Engineer: The target is nucleoid-associated protein SR3Q1_09725 from an unclassified Quinella, possibly one domain of it: MAQQGFDLNAIMKQAQMLQRSFEENKARLKQETATAQVGGGMVSATVDGEKVVKEIKIAPELVQDGDVSAIEDLVVSAINAANAEMDKKISANMSAFAGNALGGLGNLGDLGNMNDLIGKFLGGGKA

The starting design is a 64-residue minibinder: SSSKEEAEEAAIRTLAAPAVLVYMQNGDKELYDAIKGGLTPKQAELFEKLGEEAKKKFEELENQ

Co-folded model of the target and the binder:
Amino acid sequence: MAQQGFDLNAIMKQAQMLQRSFEENKARLKQETATAQVGGGMVSATVDGEKVVKEIKIAPELVQDGDVSAIEDLVVSAINAANAEMDKKISANMSAFAGNALGGLGNLGDLGNMNDLIGKFLGGGKA
Amino acid sequence: SSSKEEAEEAAIRTLAAPAVLVYMQNGDKELYDAIKGGLTPKQAELFEKLGEEAKKKFEELENQ
């Protein structure tokens, strides 16, 4: 059947392009970092898109106080806050991906595919 | 209905079928869920509806 062979091939090509775009988006997200500060800026943590901790900074003033438990608590808090910030970036990235896919995939096919879809919705039947 | 609404449905239909095909071929909903989660609630509802229609069509083609 013509619809089966033609439409399926077009959908398969679109699926491959969509998957590739998604993988490229995820690869770009892995390069993102998120930084959070706690304790009035005394401790900061930076994580990447895979939530690997890349950096911890501790203010010298906090070290001079010598309260090891306070330092440990703030480091934990900073890492958890950085992970929460990364979750926000991931969510925003996925929203942008979906919006781009909605607009971009509608244009990924040639003009013929888009015209065919519009014709179907406007009541264009087969001759 | 308006041409804007028809264009939106066409774009979501264009997106739903390939997204479902990726899901069915890979056994992995990550892409499908990412798209759905990035849509407005109204768009997500339409995406799911059109996705179910596409899934049924793909299953019918497999049985032929």

What does the site look like?

Analyst: It is mostly helical and hydrophobic. The binder's first helix lies against target Ile11, Ala15, Leu18, Leu102 and Leu105. Its second covers target Phe22, Met94 and Phe97, and its third reaches target Leu8 and Ile11. All structures and outcomes here are computed, not measured.

Engineer: Each trial alters the incumbent, the best binder so far. Is E30Y with L61E favourable for binding?

Analyst: No, it is predicted to be unfavourable. In the binder's second helix, Tyr30 keeps the glutamate's contact with target Phe22 but cannot form its salt bridge to Lys26. Binder position 61 is marginal before and after. Neither replacement can be blamed separately.

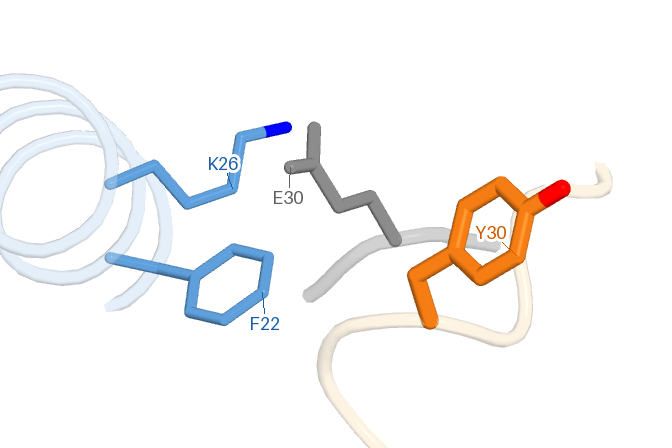
E30Y beside target Phe22 and Lys26, with the old side chain gray, the new one orange and target residues blue. Here and below, any dashes link polar atoms that lie close in one sampled model; the text counts only contacts that most of the models share.

Engineer: What is the expected effect of E30D with L31F?

Analyst: It is expected to diminish binding greatly. The shorter Asp30 has no stable target contact. Binder Phe31 keeps the leucine's contacts with target Leu18 and Phe22 but loses Phe97, so a rigid ring may fit poorly there.

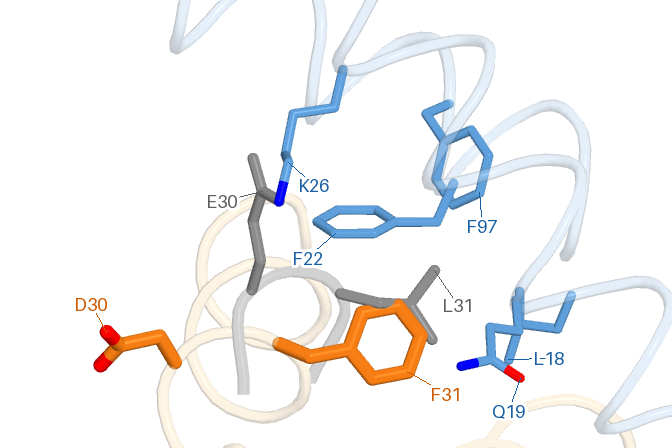
L31F and E30D with target Leu18, Phe22, Lys26 and Phe97.

Engineer: What affinity change is expected for A11S with P18L?

Analyst: A predicted increase, making this the incumbent. In the first helix, binder Ser11 trades contact with target Leu102 for a hydrogen bond to Asn115, which binder Thr14 now also bonds to. Binder Leu18 keeps the proline's contacts with target Ile11, Gln14 and Ala15 and adds target Leu18. Removing proline may also steady the helix, though either replacement could be responsible.

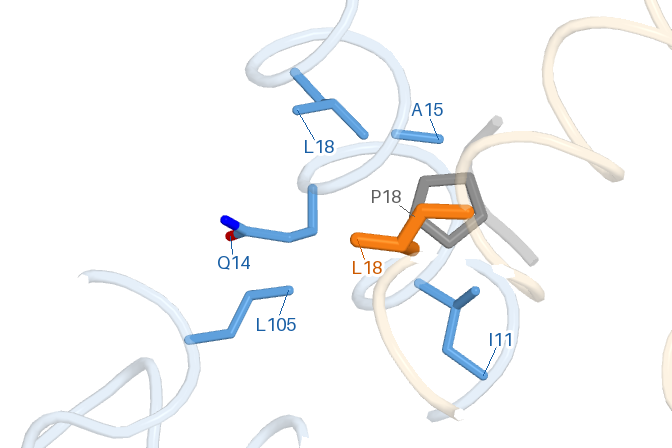
P18L among target Ile11, Gln14, Ala15, Leu18 and Leu105.

Engineer: Is S11A with K57L a favourable change?

Analyst: No, strongly unfavourable in the prediction. Binder Ala11 gives up the hydrogen bond to target Asn115 and only grazes Leu102 and Leu105. In the third helix, Leu57 leaves the lysine's partner, target Leu122, for Leu117, Ile118 and Phe121. That new hydrophobic contact apparently cannot offset the losses along the first helix.

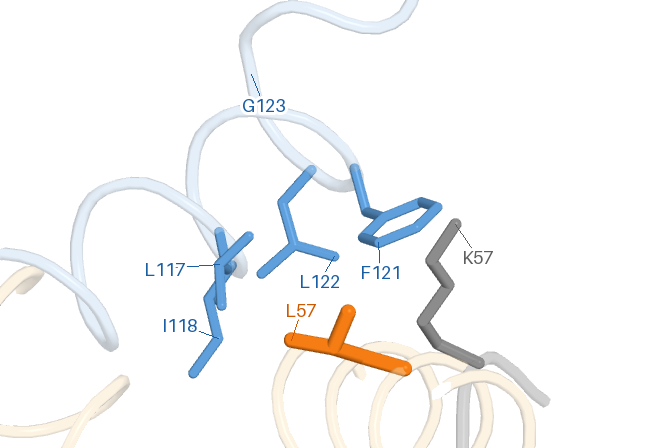
K57L near target Leu117, Ile118, Phe121 and Leu122.

Engineer: How should L39A with K57R affect binding?

Analyst: It is expected to weaken it sharply. Shortening binder loop residue Leu39 removes contact with target Ala98 and most of that with Leu102. Binder Arg57 stays on target Leu122 and adds a hydrogen bond to its backbone. The binder also sits differently, which makes local explanations uncertain.

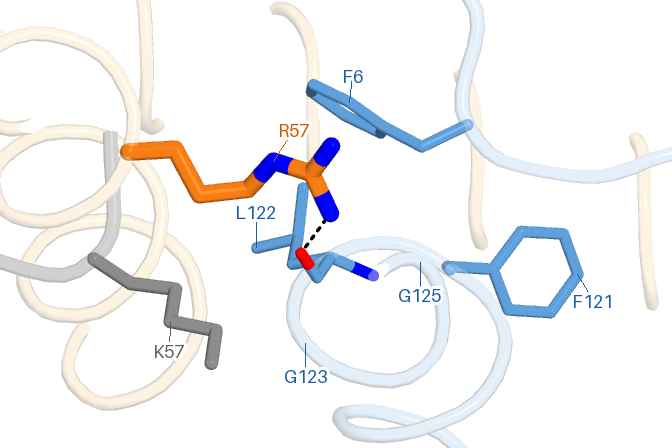
K57R near target Phe6, Phe121 and Leu122.

Engineer: And the expected affinity change for A19Q with Q25F?

Analyst: A large predicted decrease. In the first helix, Gln19 only brushes target Leu18, as alanine does, and Phe25 takes over the glutamine's contact with target Met12. Binder Ile12 and Leu18 each lose a contact, but the replaced residues offer little explanation.

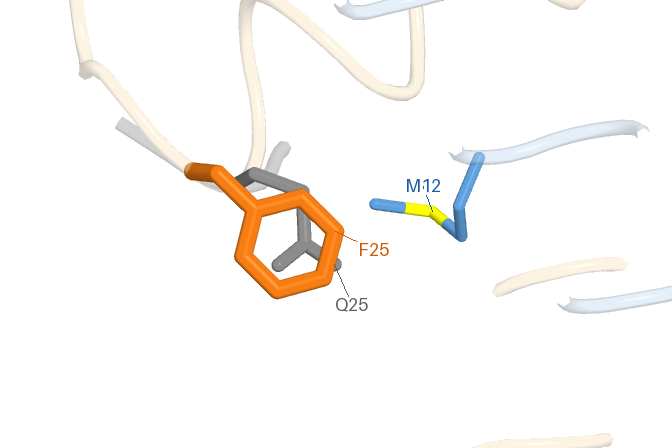
Q25F beside target Met12.

Engineer: Would L18A with E30K be favourable?

Analyst: No, it is modelled as highly unfavourable. Binder Ala18 reaches only target Ala15, abandoning Ile11, Gln14 and Leu18 and probably leaving a gap. Binder Lys30 keeps target Phe22 but is positive, like its former salt bridge partner, target Lys26. Binder Ser11 also loses its hydrogen bond.

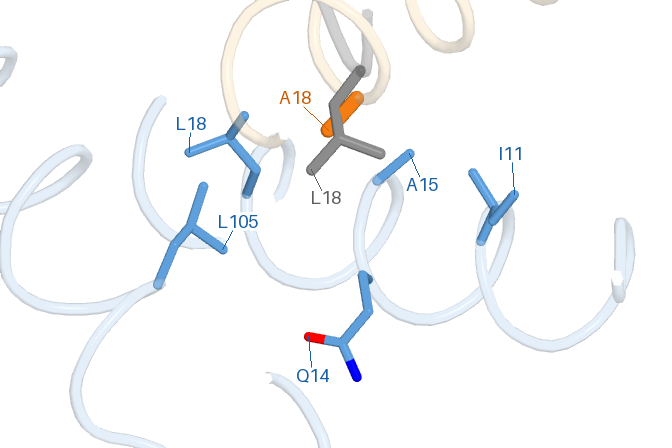
L18A facing target Ile11, Gln14, Ala15 and Leu18.

Engineer: What effect is expected from S11V with T14I?

Analyst: Much weaker predicted binding. Binder Val11 rests on target Leu102 and Leu105, and Ile14 keeps the threonine's contacts with target Leu105, Met114 and Ile118. Both hydroxyls are gone, however, along with their hydrogen bonds to target Asn115. Its amide seems to need polar partners.

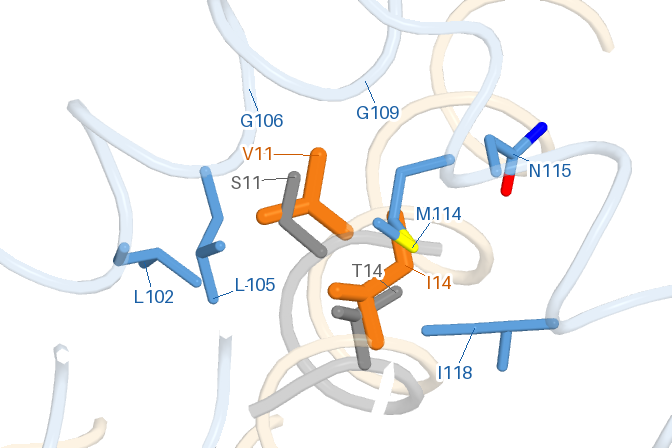
T14I and S11V with target Leu102, Leu105, Met114, Asn115 and Ile118.

Engineer: Which way should affinity move with T14M and E30L?

Analyst: A decrease is predicted. Binder Met14 covers the same patch as threonine but cannot match its hydrogen bond to target Asn115, and binder Ser11 loses its bond too. Binder Leu30 retains target Phe22 without the salt bridge. Lost polar contacts are a plausible cause.

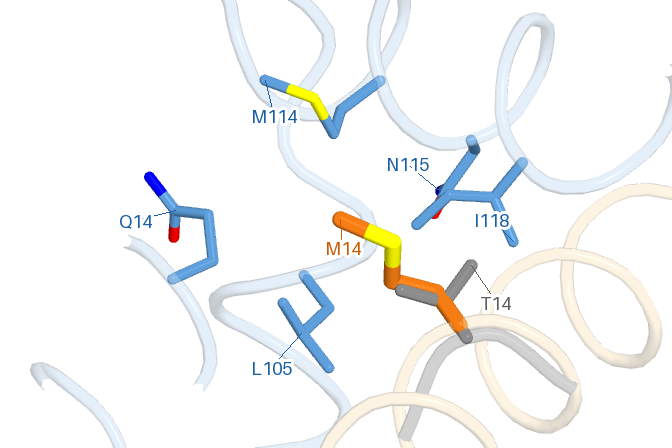
T14M with target Leu105, Met114, Asn115 and Ile118.

Engineer: Is A10F with A19L favourable?

Analyst: No, the prediction is very unfavourable. Binder Ala10 sits against target Asn115, whereas Phe10 finds no lasting contact and neighbouring Ser11 loses its hydrogen bond. Binder Leu19 remains marginal to target Leu18. The ring may be too bulky for this part of the first helix.

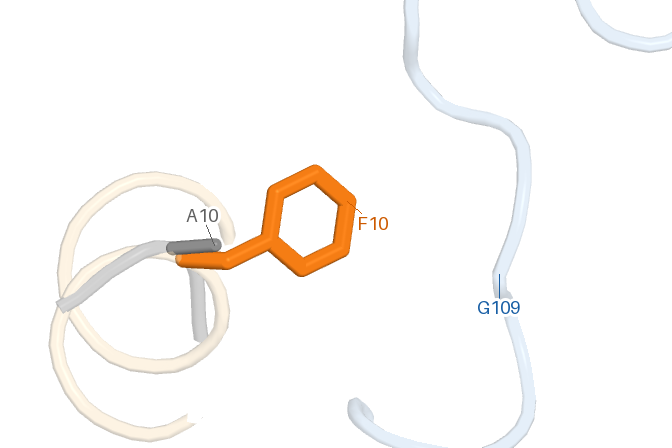
A10F near target Gly109, with the old binder laid onto the new pose.

Engineer: What should S11V with E45K do to binding?

Analyst: It is expected to diminish it. Binder Val11 again exchanges the hydrogen bond to target Asn115 for contact with Leu102 and Leu105. Position 45, in the third helix, makes no consistent contact with either charge, so the serine's loss is the likelier cause.

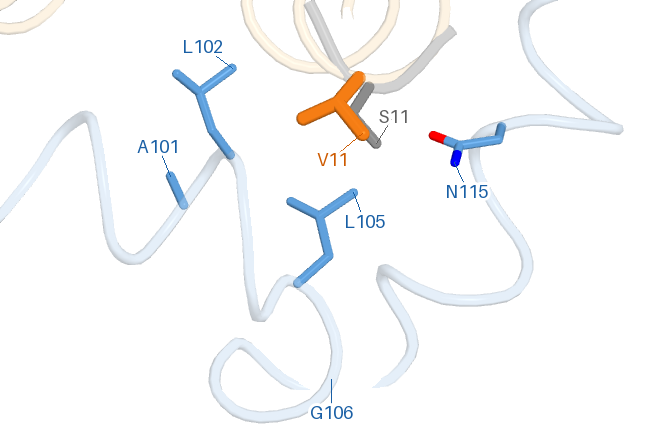
S11V with target Leu102, Leu105 and Asn115.

Engineer: What is the expected affinity change for R13H with L15M?

Analyst: A predicted drop. Binder His13 preserves the arginine's contacts with target Ile118 and Leu122. Binder Met15 keeps target Ala101 and Leu102 but loses Leu18 and Leu105, suggesting that branched leucine bridges these helices better.

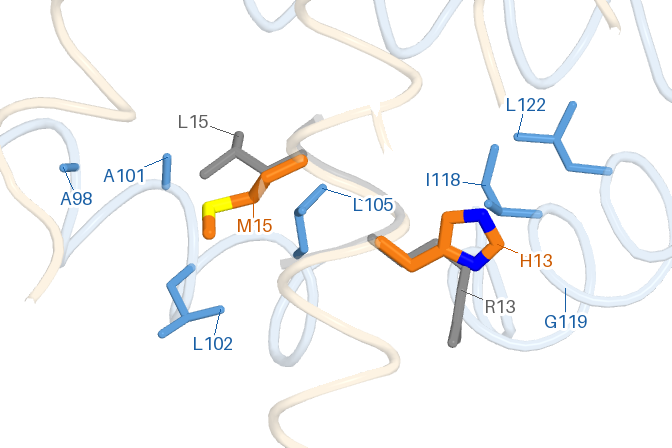
L15M and R13H with target Ala101, Leu102, Leu105, Ile118 and Leu122.

Engineer: Is L39Y with F58H a favourable pair?

Analyst: No, it is computed to be unfavourable. Binder Tyr39 loses target Leu102 and only skims Ala98. In the third helix, His58 hardly meets target Phe121, where phenylalanine covers both it and Leu122. More polar side chains probably suit these oily surfaces less well.

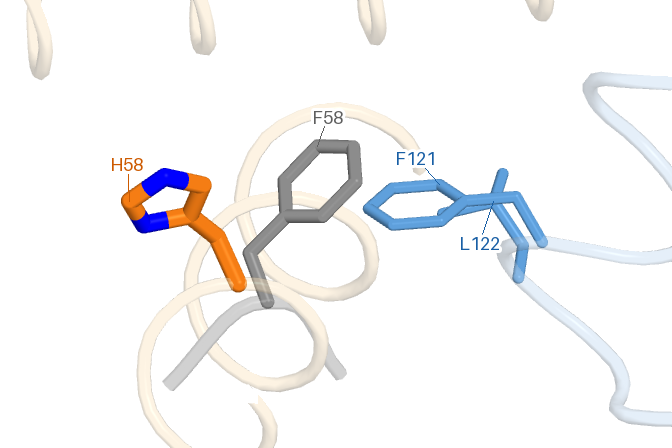
F58H beside target Phe121 and Leu122.

Engineer: What is the expected effect of V22H with L61N?

Analyst: Essentially no effect is predicted, so the incumbent stays. Binder His22 loses the valine's contact with target Ala15 but adds a hydrogen bond to Gln19, perhaps an even exchange. Binder Asn61 touches target Phe121, as leucine does.

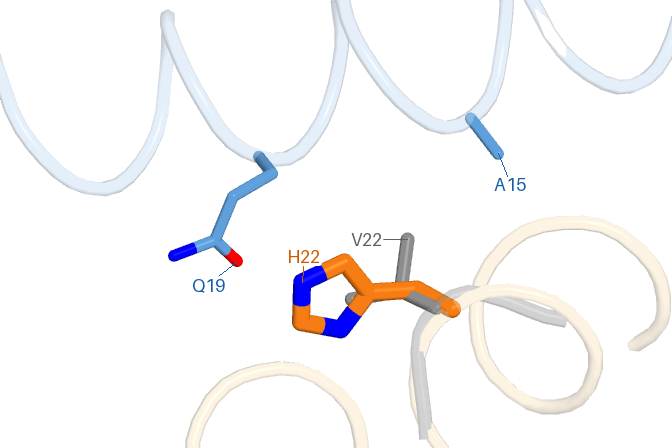
V22H with target Ala15 and Gln19.

Engineer: How is affinity expected to change with L31M and A34Y?

Analyst: An increase is predicted, and this becomes the incumbent. Binder Met31 keeps target Leu18 and Phe22 and swaps Phe97 for Gln19. Where binder Ala34 meets only target Phe22, Tyr34 also reaches Met94 and Phe97 and hydrogen bonds to Asn93. A ring with a polar tip seems suited to this mixed surface, though the two contributions cannot be separated.

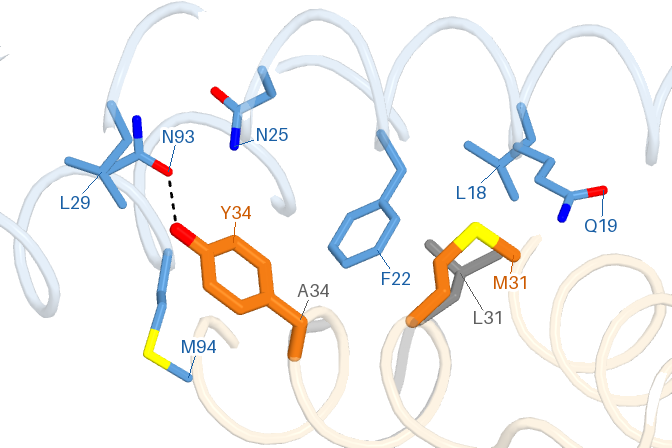
A34Y and L31M with target Leu18, Gln19, Phe22, Asn93 and Met94.

Engineer: Is E30D with Q64D favourable?

Analyst: It is predicted to be about neutral, and is not carried forward. Binder Asp30 keeps target Phe22 but loses the salt bridge to Lys26, while the binder's terminal residue 64 has no regular contact either way. The bridge looks dispensable here, which cautions against blaming it for earlier losses.

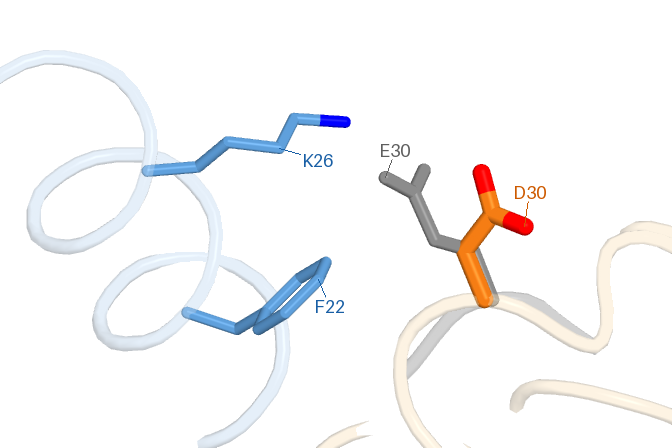
E30D with target Phe22 and Lys26.

Engineer: What effect should A10V with N26P have?

Analyst: Binding is expected to fall steeply, and no reliable placement of the binder emerges. In the incumbent, Ala10 touches target Asn115 and Asn26 just grazes target Gln19. Valine might crowd the former and proline might distort the first helix, but there are no trustworthy new contacts to check.

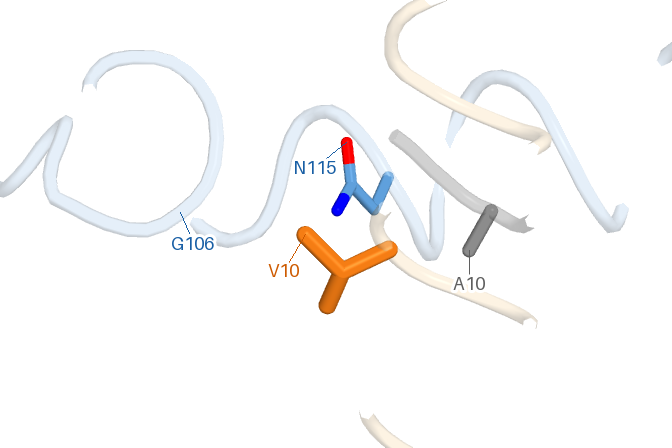
A10V near target Gly106 and Asn115, with the variant laid onto the earlier design's pose.

Engineer: Which design is best overall?

Analyst: The one carrying A11S, P18L, L31M and A34Y, with a confidently modelled interface and far better predicted binding than the start: SSSKEEAEEASIRTLAALAVLVYMQNGDKEMYDYIKGGLTPKQAELFEKLGEEAKKKFEELENQ

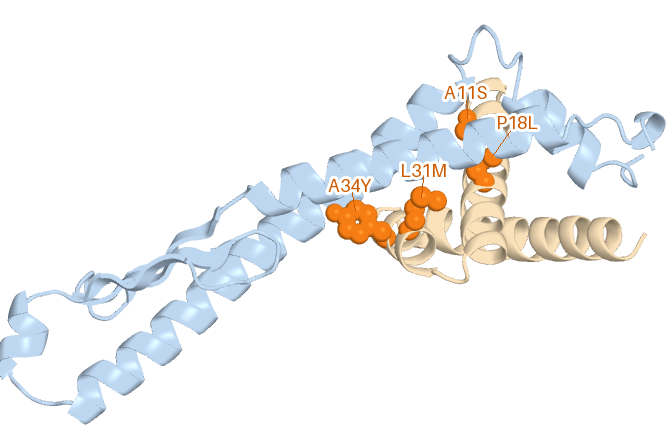
The final complex, with the target pale blue, the binder pale orange and side chains that differ from the start as orange spheres.

Engineer: What does this target want from a binder?

Analyst: The predictions favour broad hydrophobic contact with a few well-placed hydroxyls. On the binder's first helix, that means small Ala10, with Ser11 and Thr14 bonding to target Asn115. It also means leucine at 15, spanning target Leu18, Leu102 and Leu105, and leucine at 18, against target Ile11 and Ala15. On the second helix, they favour flexible Met31 together with Tyr34 around target Phe22, the tyrosine reaching Asn93, Met94 and Phe97. Binder Leu39 and Phe58 supply hydrophobic cover for target Ala98 and Phe121.

They disfavour designs with bulk at binder position 10, no hydroxyl at 11 or 14, alanine at 18, or a smaller or more polar residue at 39. Positions 22, 30, 61 and 64 tolerate some replacements. Because the replacements come in pairs, each single-position preference remains an inference.